# Shaping a nanobody interface against a Vibrio MerR regulator

The starting design is a 115-residue nanobody (VHH) that the model cannot place on its target with any confidence. That target is a MerR family transcriptional regulator from Vibrio, and the sequence used here may cover only one domain of it.

Target sequence: MFQIGELAKRCGVSTDTLRFYEKNALISPAGRSDSGYRLYDEENQKQVSFILKAKELGLSLEEIKELLDDSAAR

Starting nanobody: QVQLVESGGGLVQAGGSLRLSCAASGFTDSIFFMAWYRQAPGKEREWVAAISSGKSITKYADSVKGRFTISRDNAKNTVYLQMNSLKPEDTAVYYCYVLTFDSYWGQGTQVTVSA

Backbone model:
Amino acid sequence: MFQIGELAKRCGVSTDTLRFYEKNALISPAGRSDSGYRLYDEENQKQVSFILKAKELGLSLEEIKELLDDSAAR
Amino acid sequence: QVQLVESGGGLVQAGGSLRLSCAASGFTDSIFFMAWYRQAPGKEREWVAAISSGKSITKYADSVKGRFTISRDNAKNTVYLQMNSLKPEDTAVYYCYVLTFDSYWGQGTQVTVSA
């Protein structure tokens, strides 16, 4: 697991972008450190990569959220 | 083993129609959506059309709106591109694309539209 800065580096995006995705419930932290910092994992990295690809294809954030919610329900 | 098998390409005169098919198999993750891209000689690959697994979302590039229709048969896990009113500028290799959390590309099928 890793903090938001490492997730941003792995995905090629800013931490502000990741905070925006989290605010919009597109991603959620995988856990927290003993100090209470948000921790992320490889599944979070895959979710961010998916969001970026879906945006490239012209999907809105609402459409992207629907796709992610449908995947989670299955 | 993931496989994407495109078919339906060929040579057609301008104004004609073709229907492309892409059969997807071997996926262990949920497919979020399937799409078609194309690449003409000397040009960059460009997006053409996409459809979500639930069929609620369809998207088209402006250059093909009203002429191309994307559809999907979930039972066969196959995506189709009905291409009507074809123009010489539609000549390209057409690639099937599947998005799970990862991207998957087909080998491509040639479409050639003669004047």

Every structure and binding outcome here is a prediction from a computer model of the interface, with nothing measured.

Residues are numbered sequentially along each chain, so the nanobody's numbers do not follow an antibody scheme. All mutations are in the nanobody. Each mutant is made from and compared with the parent, the best design so far, and its mutations carry forward only if it does better.

## The CDR loops

The first mutant carries F32→K in CDR1. Since the parent has no reliable pose, F32 has no contacts to start from. The calculation rates the two designs about equally, and the parent stays. K32 lies against target F50 and A73 in the mutant, but these contacts bring no clear advantage.

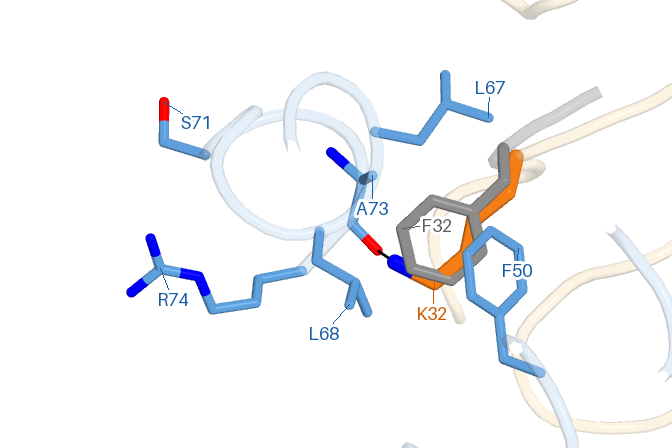
F32→K near target F50, L67, S71 and A73, with the old side chain in gray, the new one in orange and target residues in blue. The close-ups each come from a single predicted structure, whose polar contacts are dashed; the text counts only contacts that most of the models share.

F33→Y/I57→E/S103→Y changes a residue in each CDR, none with a defined partner on the target. This mutant is disfavored by the calculation. It also lacks a dependable pose, so contacts cannot explain the decline, and no single mutation can be blamed.

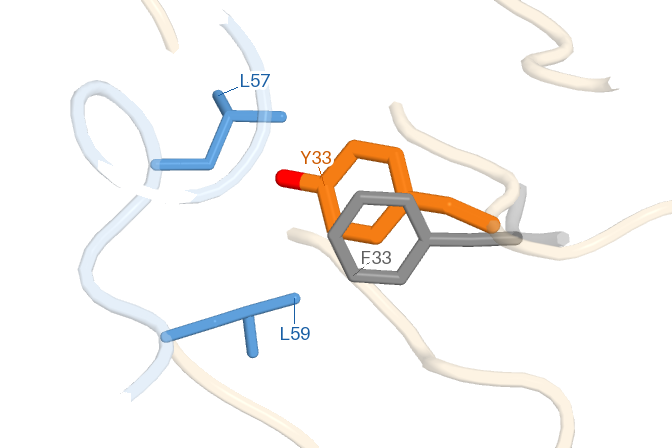
F33→Y, shown with target L57 and L59.

S30→D/S52→F/S103→D puts acids in CDR1 and CDR3 and an aromatic ring in CDR2, again at positions without assignable contacts. By the model, binding is about as likely as before. The nanobody's placement remains uncertain, and the mutations are not kept.

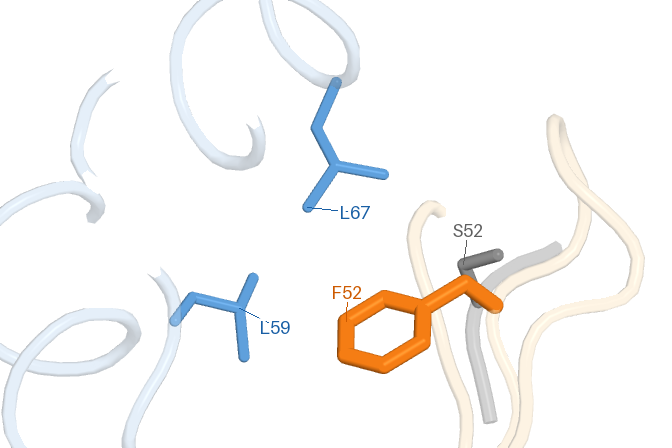
S52→F, shown with target L59 and L67.

F33→I replaces a CDR1 ring, which has no established contacts, with a smaller, branched side chain. The modelled interface improves greatly, and this mutant becomes the parent. A defined pose emerges, with I33 nestled among target A54, L57, L59 and L67. These residues form an aliphatic patch, and isoleucine probably fits its contours better than a broad, flat ring does.

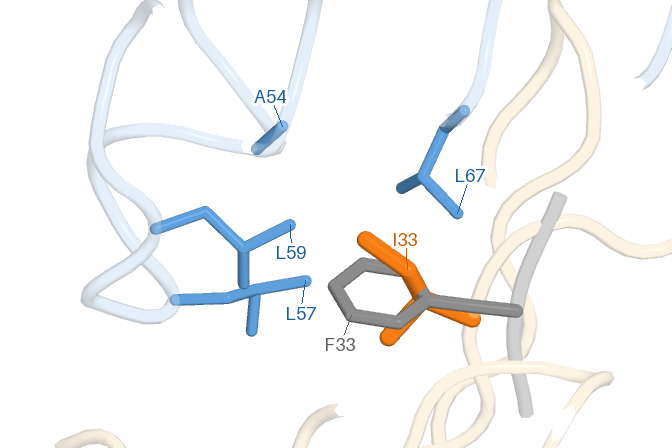
F33→I among target A54, L57, L59 and L67.

## Around target F50 and E63

L99→F enlarges a CDR3 residue that rests on target F50, K53 and A54. The modelled interface deteriorates. F99 touches target S49, F50 and K53, and CDR1 contacts are redistributed: binder I31 gains target F50, L67 and S71, while binder F32 loses F50 and S71. Binder Y97 also leaves target L57. The ring seems to fit only at its neighbours' expense.

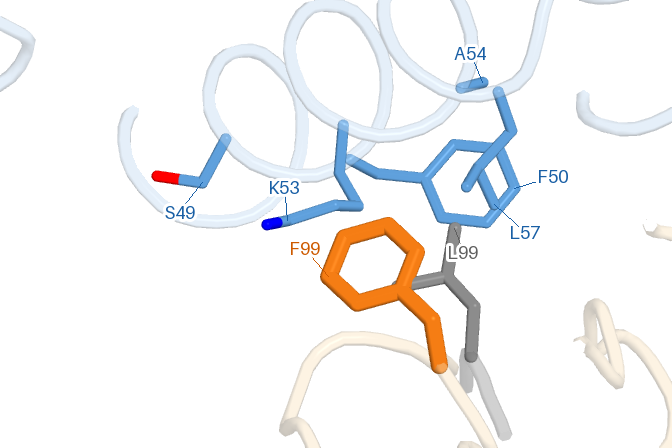
L99→F beside target S49, F50, K53 and A54.

M34→T alters a CDR1 residue that makes no lasting contact with the target. The calculation shows no real preference, so the parent keeps methionine. T34 does not engage the target either, probably because this position usually points into the nanobody's own core.

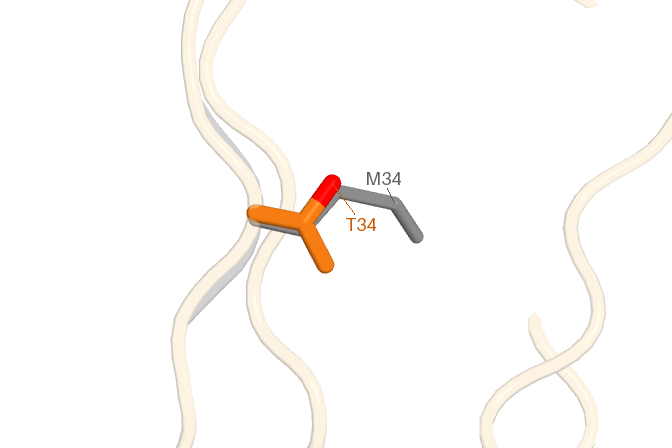
M34→T, with no target residue near enough to draw.

In S53→N/I57→E/T100→S, the outgoing S53 has no steady partner, I57 leans on target E63 and L67, and T100 grazes target F50. The mutant is less likely to bind, by the model. N53 only brushes target L67, S100 still grazes target F50, and binder F101 loses its contact with F50. E57 sits against target E63, bringing negative charges together. Repulsion is a plausible cause, although the mutations are not tested separately.

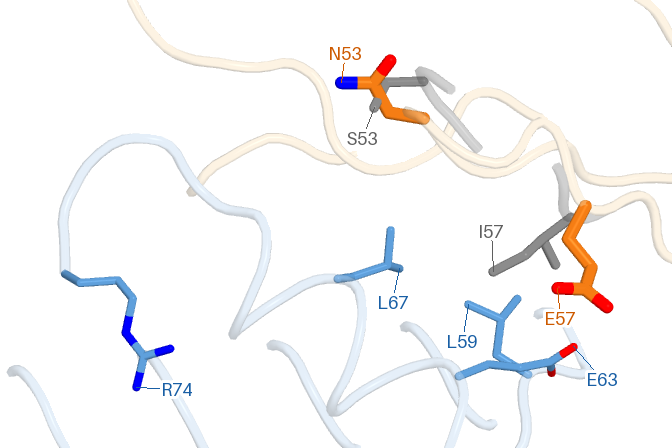
I57→E and S53→N with target L59, E63, L67 and R74.

F32→K returns in the parent that carries I33, where F32 contacts target F50, L67 and S71. The calculation favors the mutant, which becomes the new parent. K32 stays against target F50 and forms a hydrogen bond to target S71. Lysine may suit this partly polar spot because its hydrocarbon stem can lie on a ring while its amine reaches an oxygen. The same mutation made little difference at the start, so its value appears to depend on the pose that comes with I33.

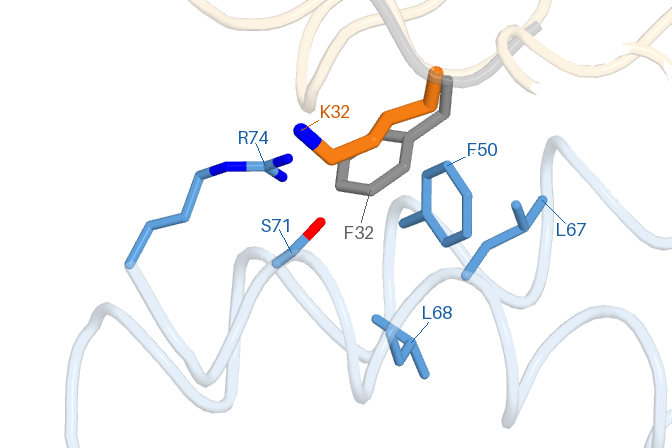
F32→K beside target F50, L67, L68 and S71.

## The target's leucine patch and its borders

I33→W puts the largest aromatic side chain where isoleucine meets target L57, L59 and L67. The modelled interface deteriorates sharply. W33 reaches the same leucines, but the pose shifts. Hydrogen bonds from binder K32 to target S71 and from binder Y37 to target E56 disappear, as does the contact between binder W47 and target L57. The extra bulk probably pushes the nanobody out of position.

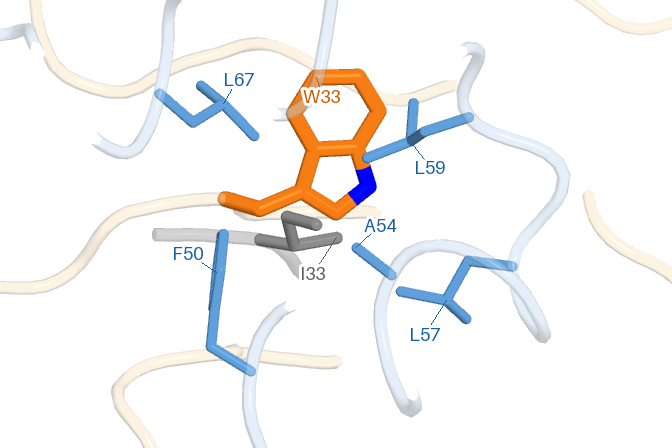
I33→W among target F50, A54, L57, L59 and L67.

F101→L trims a CDR3 residue that touches target K46, F50, L68 and S71 and makes a backbone hydrogen bond to target K53. The prediction is essentially unchanged, and the parent stays. L101 retains only target K46 and F50. Elsewhere, binder K32 gains a hydrogen bond to the backbone of target L67, and binder Y97 loses target L57. The ring looks dispensable, perhaps because gains and losses offset each other.

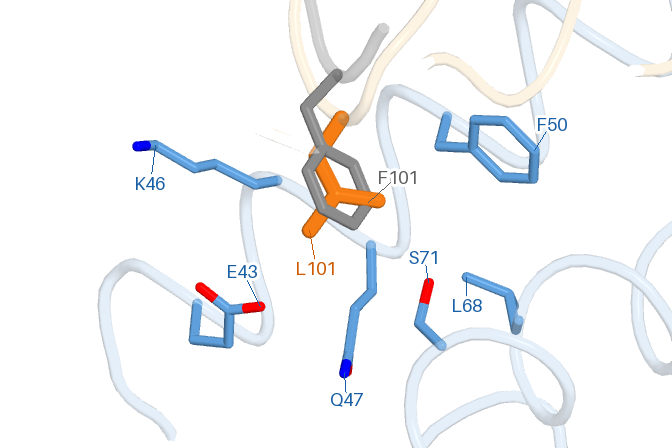
F101→L near target K46, F50, L68 and S71.

I57→V shortens a CDR2 side chain that, in this parent, lies on target L59 and E63. The mutant is neither favored nor disfavored and is not carried forward. V57 keeps only target E63, binder I33 picks up target A54, and binder Y37 loses its hydrogen bond to target E56. A slightly smaller, uncharged residue appears to serve about as well here.

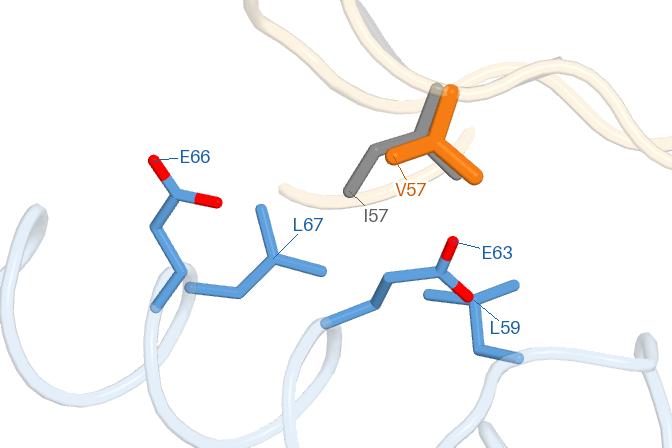
I57→V with target L59, E63, E66 and L67.

L99→F is now made with K32 present, in a parent whose L99 contacts target F50 and K53. The calculation strongly disfavors it. F99 keeps both partners, while binder S52 gains target L67 and binder Y97 gains target K53. However, binder I33 and I57 both lose target L59, and the bond from binder Y37 to target E56 breaks. As before, a ring at position 99 seems to disturb packing well beyond its own site.

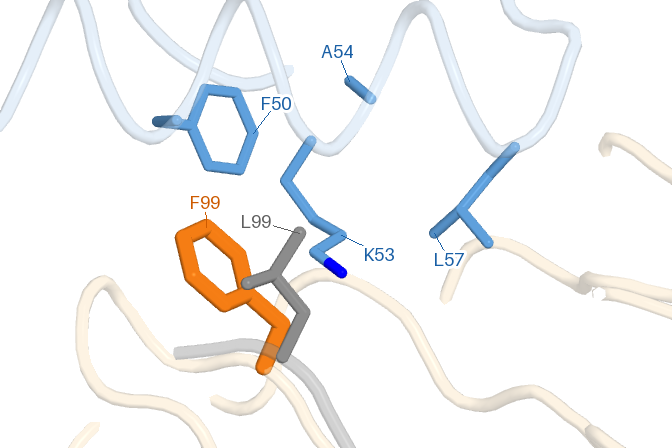
L99→F beside target F50, K53, A54 and L57.

I33→G removes the side chain that sits on target L57, L59 and L67. By the model, binding becomes far less likely. The nanobody can no longer be placed reliably. Glycine offers the leucines no side chain and may loosen the loop, which suggests that the benefit of isoleucine goes beyond removing the original ring.

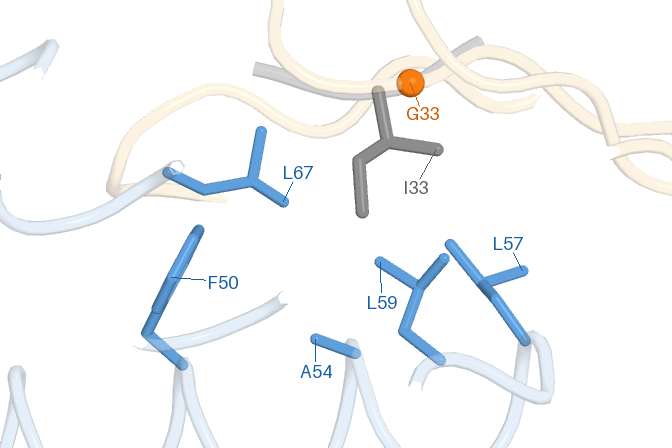
I33→G among target F50, A54, L57, L59 and L67.

## Across the site, from target K46 to R74

M34→T/K55→G/F101→L alters all three CDRs. M34 and K55 have no steady target contacts, whereas F101 touches target K46, F50, L68 and S71 and bonds through its backbone to target K53. The modelled interface improves, and all three mutations pass into the new parent.

T34 stays clear of the target, G55 just brushes target R74, and L101 rests on target K46 and F50. Binder K32 trades its hydrogen bond with target S71 for one with the backbone of L67. Binder I33 gains target A54 and binder A35 gains target L57, while binder Y37 loses its bond to target E56 and binder I57 leaves target L59. M34→T and F101→L were each neutral alone, so flexibility from G55 may contribute. That mutation is never tested alone, however, and the credit belongs to the combination.

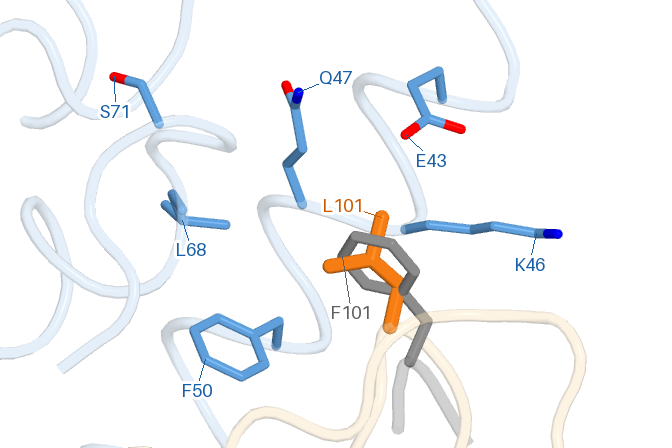
F101→L with target E43, K46, Q47, F50, L68 and S71.

L99→P places proline in CDR3, where leucine lies against target F50 and K53. This mutant is disfavored by the calculation. P99 holds only target K53. Binder L101 loses target F50, binder I33 loses target A54, and the salt bridge from binder D102 to target K46 is gone. Proline's short reach and constrained backbone probably alter how the loop meets the target helix.

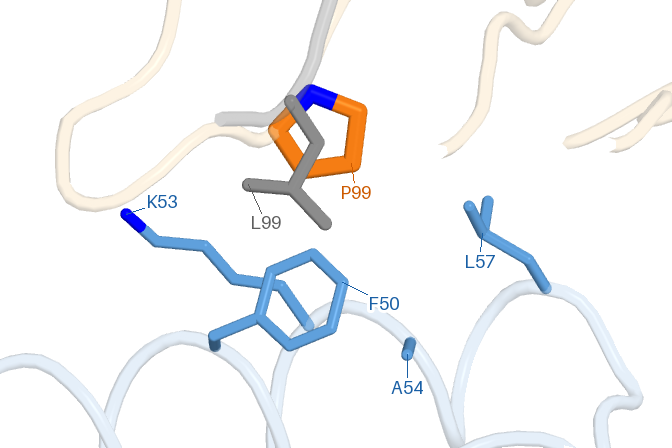
L99→P beside target F50, K53, A54 and L57.

A35→Y swaps a methyl group touching target L57 for a phenolic ring. The mutant is much less likely to bind, according to the model. Y35 contacts target L57 and hydrogen-bonds to its backbone, binder K32 gains packing with target L67, and binder S56 and I57 reach target E66. Yet binder I33 loses target F50, A54 and L57. The tyrosine probably wedges I33 away from its patch, a loss that the new contacts do not repay.

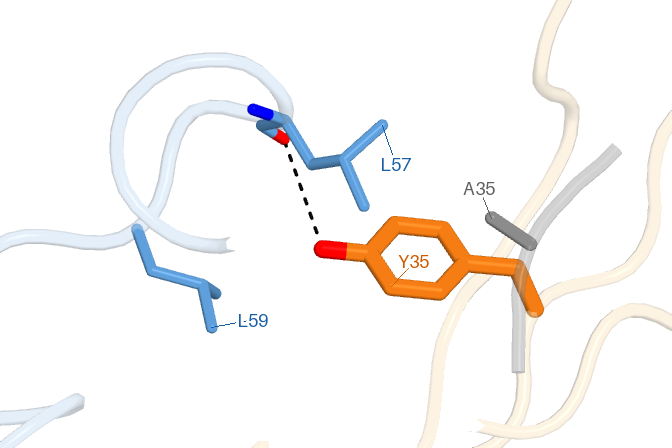
A35→Y next to target L57 and L59.

G54→S adds a small polar side chain to a CDR2 residue that lightly touches target R74. The modelled interface deteriorates. S54 has no lasting target contact, but so small a difference hardly explains the result. Glycine may allow a turn geometry that serine adopts less readily.

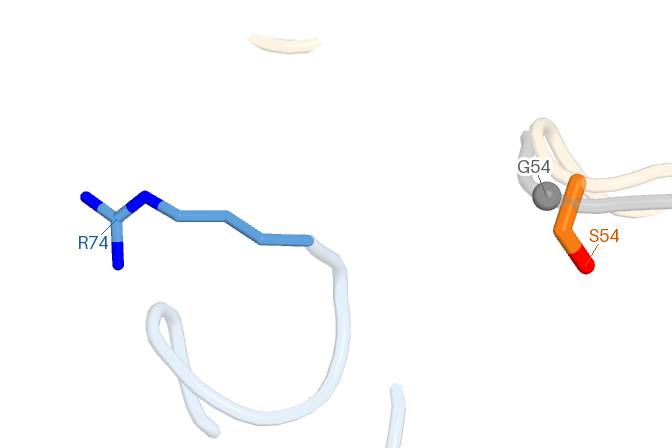
G54→S near target R74.

I33→P changes a residue that now contacts target F50, A54, L57, L59 and L67. The calculation disfavors this mutant by a wide margin. No dependable pose remains. Although proline is nonpolar, its side chain closes back onto the backbone, so it probably cannot reach into the patch and may also distort CDR1.

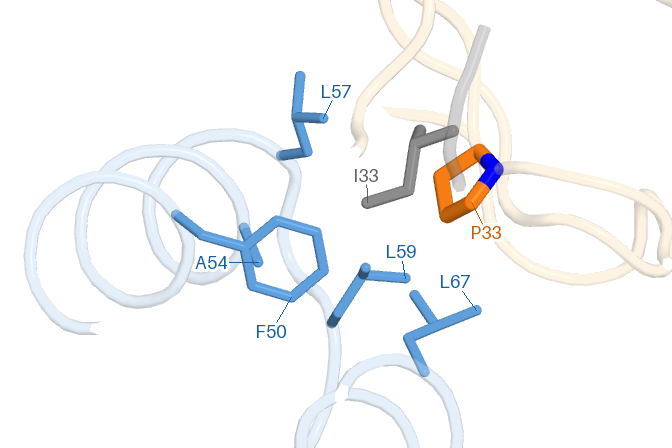
I33→P among target F50, A54, L57, L59 and L67.

## The whole interface

The best design carries F32→K/F33→I/M34→T/K55→G/F101→L. By the model it is far more likely to bind than the starting nanobody, though confidence in its predicted interface is only moderate.

Final nanobody: QVQLVESGGGLVQAGGSLRLSCAASGFTDSIKITAWYRQAPGKEREWVAAISSGGSITKYADSVKGRFTISRDNAKNTVYLQMNSLKPEDTAVYYCYVLTLDSYWGQGTQVTVSA

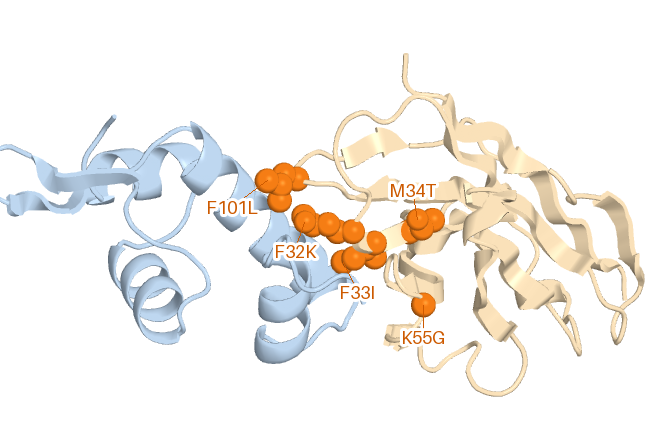
The whole final complex, with the target in pale blue, the binder in pale orange and the side chains that differ from the start as orange spheres.

The predictions favor a binder that fits closely over the target's hydrophobic patch of F50, A54, L57, L59 and L67. Binder position 33 is central, and isoleucine is clearly preferred to phenylalanine, tryptophan, glycine or proline. Binder A35, Y37, W47 and A50 gather around target L57, with the small alanine at 35 much preferred to tyrosine.

On target F50, the calculation favors leucine at binder position 99 and, once I33 is present, lysine at 32, which can both pack and hydrogen-bond. Position 101 accepts leucine or phenylalanine. In CDR2, position 57 accepts isoleucine or valine, glycine is preferred to serine at 54, and glycine at 55 is supported only as part of a combination.

Polar contacts border the patch. Binder K59 lies on target G58 and L59 and forms a salt bridge with target E63, binder D102 pairs with target K46, and binder S52 and S56 hydrogen-bond to the backbone of target R74. No mutant isolates their contributions.

The predictions argue against aromatic bulk at binder positions 33, 35 and 99, proline at 33 or 99, glycine at 33 and, more tentatively, an acid at 57 facing target E63. They favor compact aliphatic side chains over the hydrophobic centre, with polar and complementary charged groups around it.